# Nanobody variants against an ATPase involved in DNA repair

The target is an ATPase involved in DNA repair.

Target sequence: MKRLALALILASSSTTVLADQTLCLEKKYDSYVDASLNWYEDLVGITTQLNPELTDVGQWFLKGRTNHFKLNREAVHYYLSNDPSKVATEQPVEAWLKLEQKEIKVLASRSDKLGQLAKRTFEDRQSKPHNQNYELRTAFAELLSHPKKIDSALNKYNQSVTKLEEQRCN

Starting nanobody, with each chain numbered sequentially as shown: EVQLLESGGGEVQPGGSLRLSCAASGFLFSHYSMHWYRQAPGKQREWVSTIDPGGDTLYAESVKGRFTISRDNAKNTLYLQMSSLRAEDTAVYYCARGDGDIFFRMVWGQGTLVTVKP

Backbone model:
Amino acid sequence: MKRLALALILASSSTTVLADQTLCLEKKYDSYVDASLNWYEDLVGITTQLNPELTDVGQWFLKGRTNHFKLNREAVHYYLSNDPSKVATEQPVEAWLKLEQKEIKVLASRSDKLGQLAKRTFEDRQSKPHNQNYELRTAFAELLSHPKKIDSALNKYNQSVTKLEEQRCN
Amino acid sequence: EVQLLESGGGEVQPGGSLRLSCAASGFLFSHYSMHWYRQAPGKQREWVSTIDPGGDTLYAESVKGRFTISRDNAKNTLYLQMSSLRAEDTAVYYCARGDGDIFFRMVWGQGTLVTVKP
């Protein structure tokens, strides 16, 4: 009786710890996605305010980043529950999941939300970049060379990522 | 301990060539965009070139056609081949690591000096 009771307690404790860890990891990644999307909104907003001719390509870029992060969030949630080895949780949060086109194509065959997001991102990556993509990327790099115009947004993002990386999900 | 160590700087005559290297360690090099920046005396830091994880390249207009960025993921090394050098290319050149999905959260090397003599 004592050995059976101990085994049930250990099994119950192990299951609870893994579920708590998964939820903690999901929340950590969600915070990263939110911080990243807020940053891209700020980056594009400042860049196109300074370069109004880049407004159309800026919105195209934001849509692509939004689709990317929505897919990655959904995929991380799925893999943490179904195949945790796919998520490199020991790395910095930005390196947890890199979906290549092959993997996205496999996910795109699903009929659920993950499949819909994967199909959208697969099509995005197959399409030709916006004609002004090079100019937009150059404007981003130039803006980052002169940090006073973007300091507040960069500090906000860096503080958010620093805080979430301090969270431990053990 | 992310480390970026630049080398290959030196003095060169106008029209000359140099190859800069940046040895990277402490992170999954192949997952990150990598950059070259430069800073001439008395000037602000200036973006030079970017290479994405997939090998796509971007160049500042002032160096396009003269400089070539490349990477060797097996050796964790970033390169900048500089040709047709001019006096205005004189600067300290910095290797920088961007973020995995975004290129703005930079980790910087200590730099290597390139001097193009008049």

All structures and binding outcomes here are computed predictions, not measurements.

## 1. L58M

Binder L58, in CDR2, rests against target Y134 and R137. With L58M in place, the binder is predicted to bind about as well as the starting design.

Methionine meets the same residues, which suggests that it is an adequate hydrophobic substitute. Elsewhere, binder L28 loses contact with target Q91. The starting sequence remains the working design.

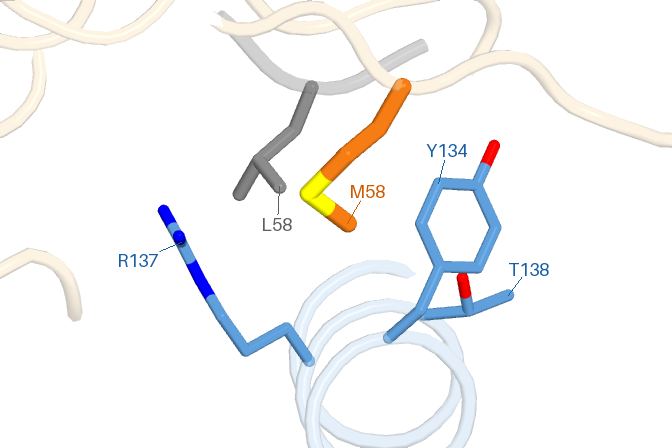
L58M beside target Y134, R137 and T138, with the old side chain in gray, the new one in orange and target residues in blue. The close-ups each come from a single predicted structure, whose polar contacts are dashed; the text counts only contacts that most of the models share.

## 2. L58I

The same leucine, lying against target Y134 and R137, becomes isoleucine. Predicted binding after L58I is stronger, and the substitution enters the working design.

Isoleucine keeps those partners, while binder Q44 loses a hydrogen bond to target H146. The contacts do not explain the gain, though branching nearer the backbone may suit this surface.

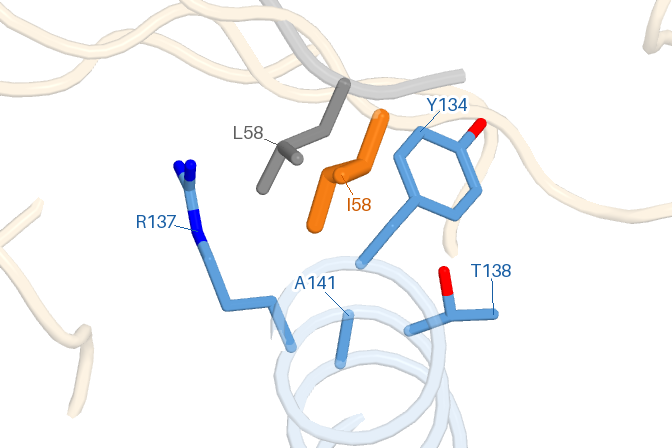
L58I with target Y134, R137, T138 and A141.

## 3. R105G

Binder R105, in CDR3, lies along target helix residues Y157 and V161. Placed in the working design, R105G shifts predicted binding sharply for the worse.

The modelled pose is too uncertain for new contacts to be read. Glycine removes the side chain's packing and may also loosen the loop. R105 stays.

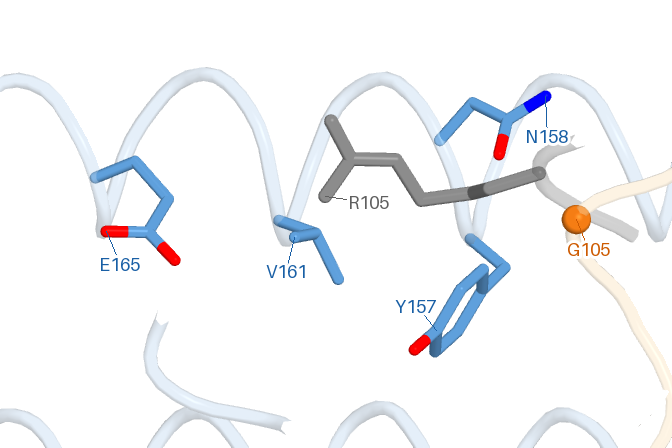
R105G with target Y157, N158, V161 and E165.

## 4. D52S

Binder D52, in CDR2, forms a salt bridge with target R137. D52S is expected to make the nanobody bind less well.

Serine finds no consistent partner on the target, and its small, neutral side chain probably cannot replace the charge pairing. D52 is retained.

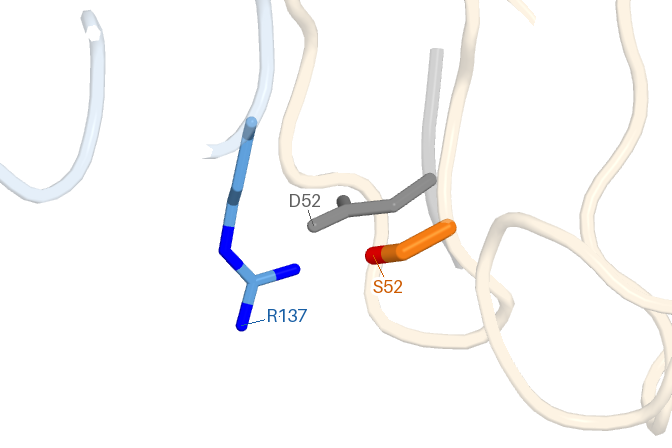
D52S with target R137.

## 5. F104R

Binder F104, in CDR3, sits against target W39, L154 and Y157. With F104R in place, modelled binding is about the same.

Arginine hydrogen-bonds to target Y32, S36 and Y157 and lies against target Y32, W39 and Y157. These interactions may compensate for the missing ring and the lost L154 contact. The working design keeps F104.

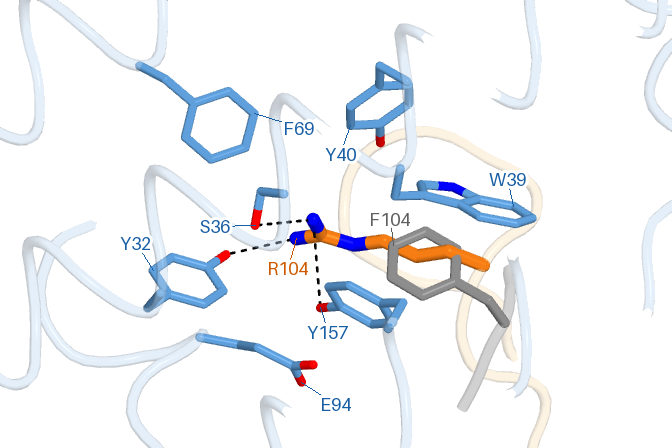
F104R among target residues including Y32, S36, W39 and Y157.

## 6. D52E

This variant lengthens the CDR2 aspartate that pairs with target R137 by a methylene group. Binding after D52E is predicted to be weaker.

No reliable pose emerges. Taken with D52S, the result suggests that this position needs aspartate's short reach as well as its charge, and D52 stays.

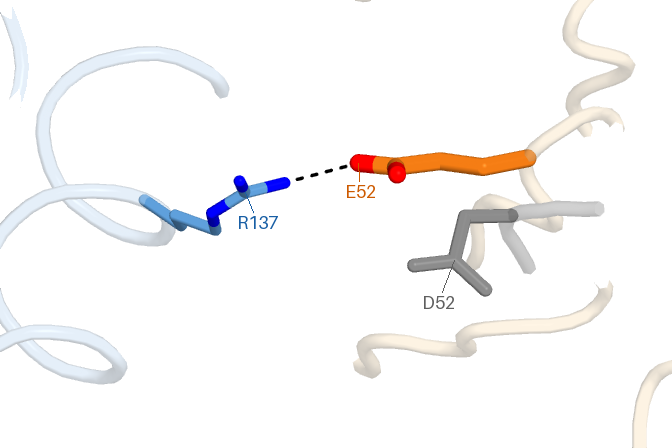
D52E with target R137.

## 7. P53D

Binder P53, in CDR2, only grazes target loop residue K98. Introducing P53D gives a large favorable shift in predicted binding, and it is carried forward.

D53 settles against K98 and makes a backbone hydrogen bond with it. Binder S30 also gains a backbone hydrogen bond to K98, binder H31 meets target A95, and binder Q44 regains its hydrogen bond to target H146. Removing proline may let CDR1 and CDR2 seat more closely. An acid should also suit the nearby lysine, although no salt bridge is seen.

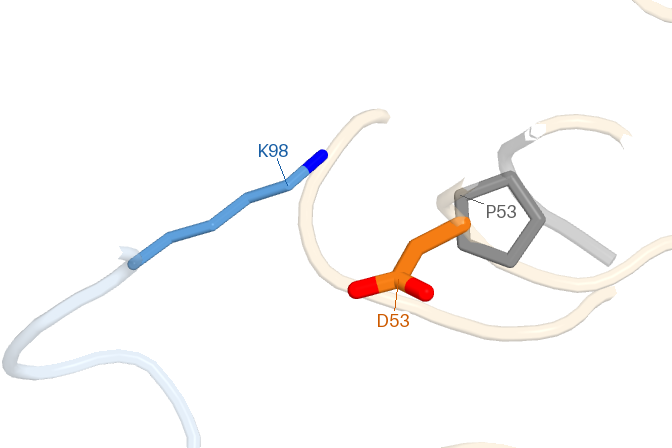
P53D with target K98.

## 8. D101L

In the working design, binder D101 in CDR3 forms a salt bridge with target R137. D101L makes the nanobody a better predicted binder and is kept.

Leucine gives up the salt bridge and contacts target F61. A nonpolar side chain probably suits this aromatic neighbor and avoids the cost of partly burying a charge.

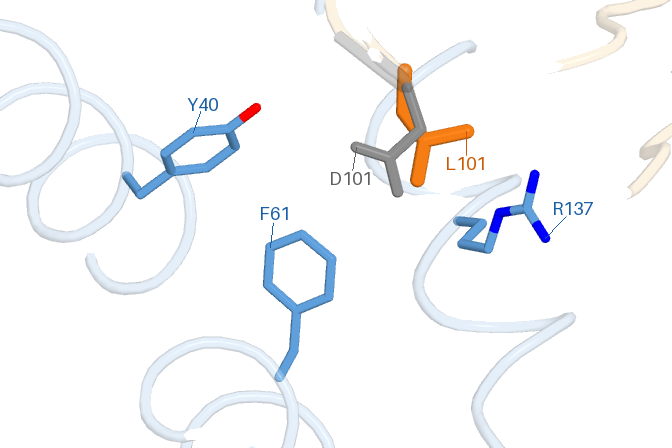
D101L with target Y40, F61 and R137.

## 9. F103G

Binder F103, in CDR3, covers target helix residues A141 and L144. With F103G in place, the binder is predicted to bind better, so glycine joins the working design.

G103 makes only marginal contact with L144, but binder R105 regains packing against target Y157. Removing the bulky ring may allow the rest of CDR3 to fit more comfortably.

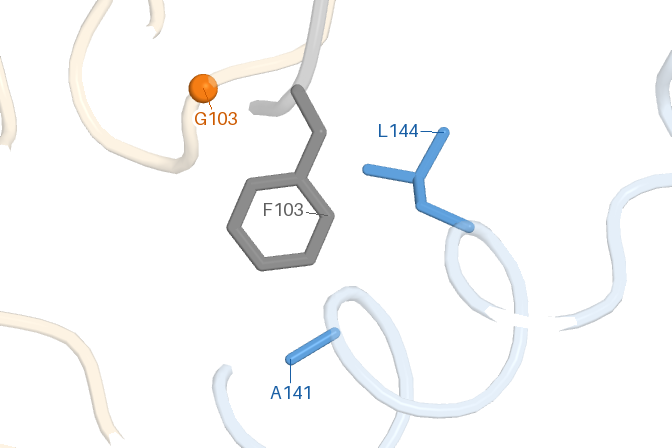
F103G with target A141 and L144.

## 10. F104A

Binder F104, still against target W39, L154 and Y157, is trimmed to alanine. Computed binding after F104A is essentially unchanged.

Alanine reaches W39 and Y157 but not L154. Elsewhere, binder D99 no longer sits close to the like charge of target E94, which may offset the lost packing. As with F104R, the ring appears dispensable, but the working design keeps F104.

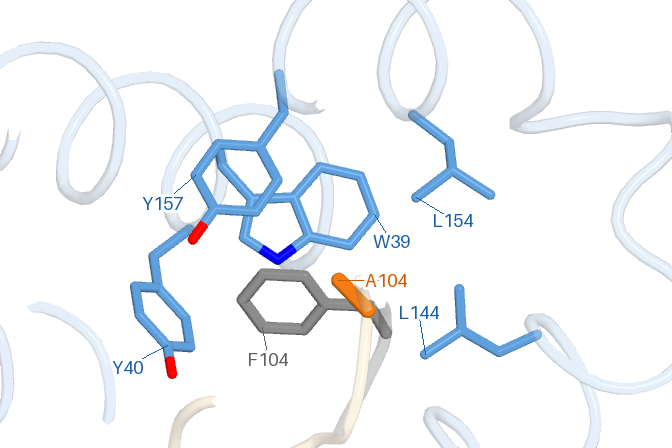
F104A with target W39, Y40, L144, L154 and Y157.

## 11. R105L

Leucine replaces the CDR3 arginine that lies along target Y157 and V161. In the working design, R105L causes a large unfavorable shift in predicted binding.

Leucine holds no stable contact with the target, and binder I58 loses touch with target T138. Since glycine also fares badly, arginine's length, charge or both probably matter. R105 is retained.

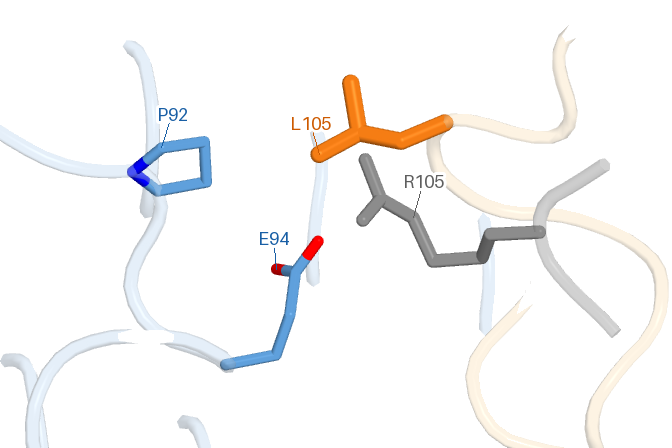
R105L with target P92 and E94, showing the old binder superimposed on the new pose.

## 12. G103K

Binder G103, in CDR3, just brushes target L144. G103K is expected to make the nanobody bind worse.

Lysine contacts L144 and hydrogen-bonds to its backbone. Binder L101 gains contact with target F140, but binder I102 loses target L43. Both lysine and phenylalanine trail glycine, so bulk here may disturb the loop's fit by more than its own contacts repay. G103 stays.

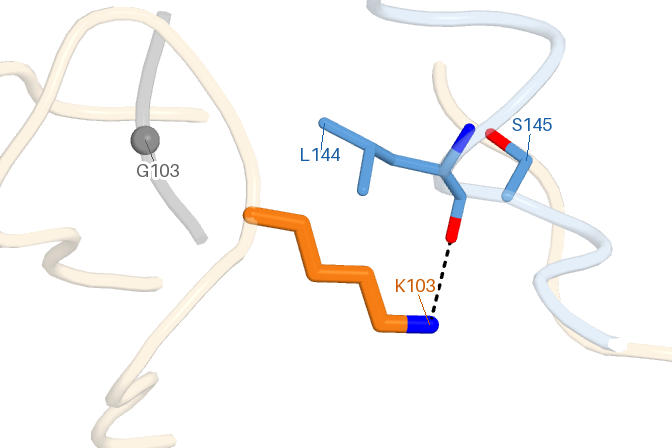
G103K with target L144 and S145.

## 13. Y59T

Binder Y59, in CDR2, makes a backbone hydrogen bond to target Y134. With Y59T in place, the binder is predicted to bind much as before.

Threonine preserves that bond, although binder I58 loses contact with target T138. A backbone interaction plausibly depends little on the side chain. The working design keeps Y59.

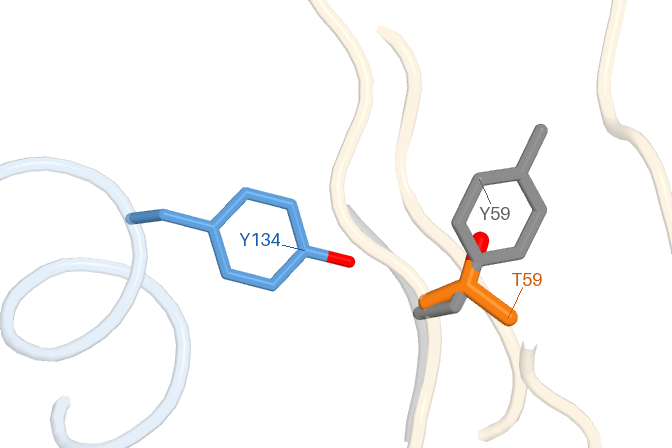
Y59T with target Y134.

## 14. I102D

Binder I102, in CDR3, nestles against target L43, F140 and L144. Modelled binding after I102D is weaker.

Aspartate forms a salt bridge with target R137 and still touches F140, but loses L43 and L144. The charge pair apparently cannot make up for the lost hydrophobic packing, and I102 stays.

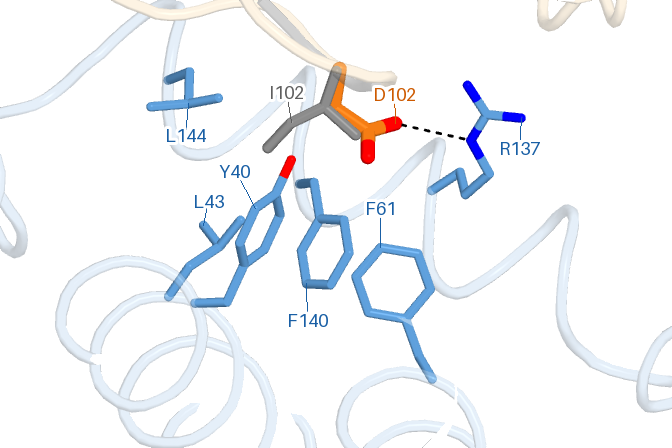
I102D among target residues including L43, R137, F140 and L144.

## 15. L101M

Binder L101, in CDR3, leans on target F61. Placed in the working design, L101M leaves predicted binding about where it was.

Methionine keeps F61, reaches target R65 and makes a backbone hydrogen bond to target R137. The added contacts bring no clear benefit, which suggests that nonpolar contact with F61 is the main requirement. L101 is retained.

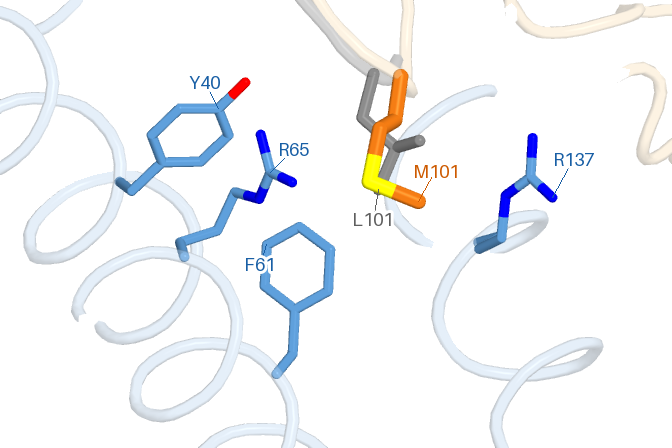
L101M with target Y40, F61, R65 and R137.

## Final design

The best design overall carries L58I/P53D/D101L/F103G. It is predicted to bind far better than the starting nanobody, and its interface is modelled with confidence.

Final sequence: EVQLLESGGGEVQPGGSLRLSCAASGFLFSHYSMHWYRQAPGKQREWVSTIDDGGDTIYAESVKGRFTISRDNAKNTLYLQMSSLRAEDTAVYYCARGDGLIGFRMVWGQGTLVTVKP

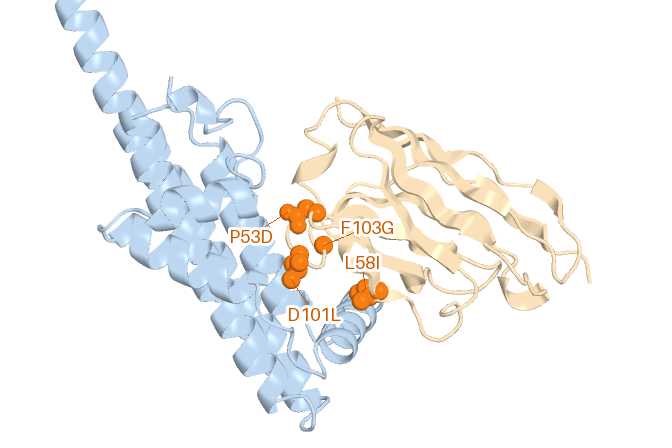
The final complex, with the target in pale blue, the binder in pale orange and the side chains that differ from the start as orange spheres.

## What this target wants from a binder

In CDR2, the predictions favor aspartate at 52 to pair with target R137, aspartate over proline at 53 beside target K98, and isoleucine at 58 against target Y134, R137 and T138.

In CDR3, they favor leucine or methionine at 101 against target F61, and hydrophobic isoleucine at 102 against target L43, F140 and L144. Glycine is preferred at 103, and arginine is strongly preferred at 105, along target Y157 and V161.

Binder position 59 tolerates threonine, and 104 tolerates arginine or alanine. The predictions argue against serine or glutamate at 52, aspartate at 101 or 102 even when it forms a salt bridge, bulky side chains at 103 and, above all, glycine or leucine in place of R105.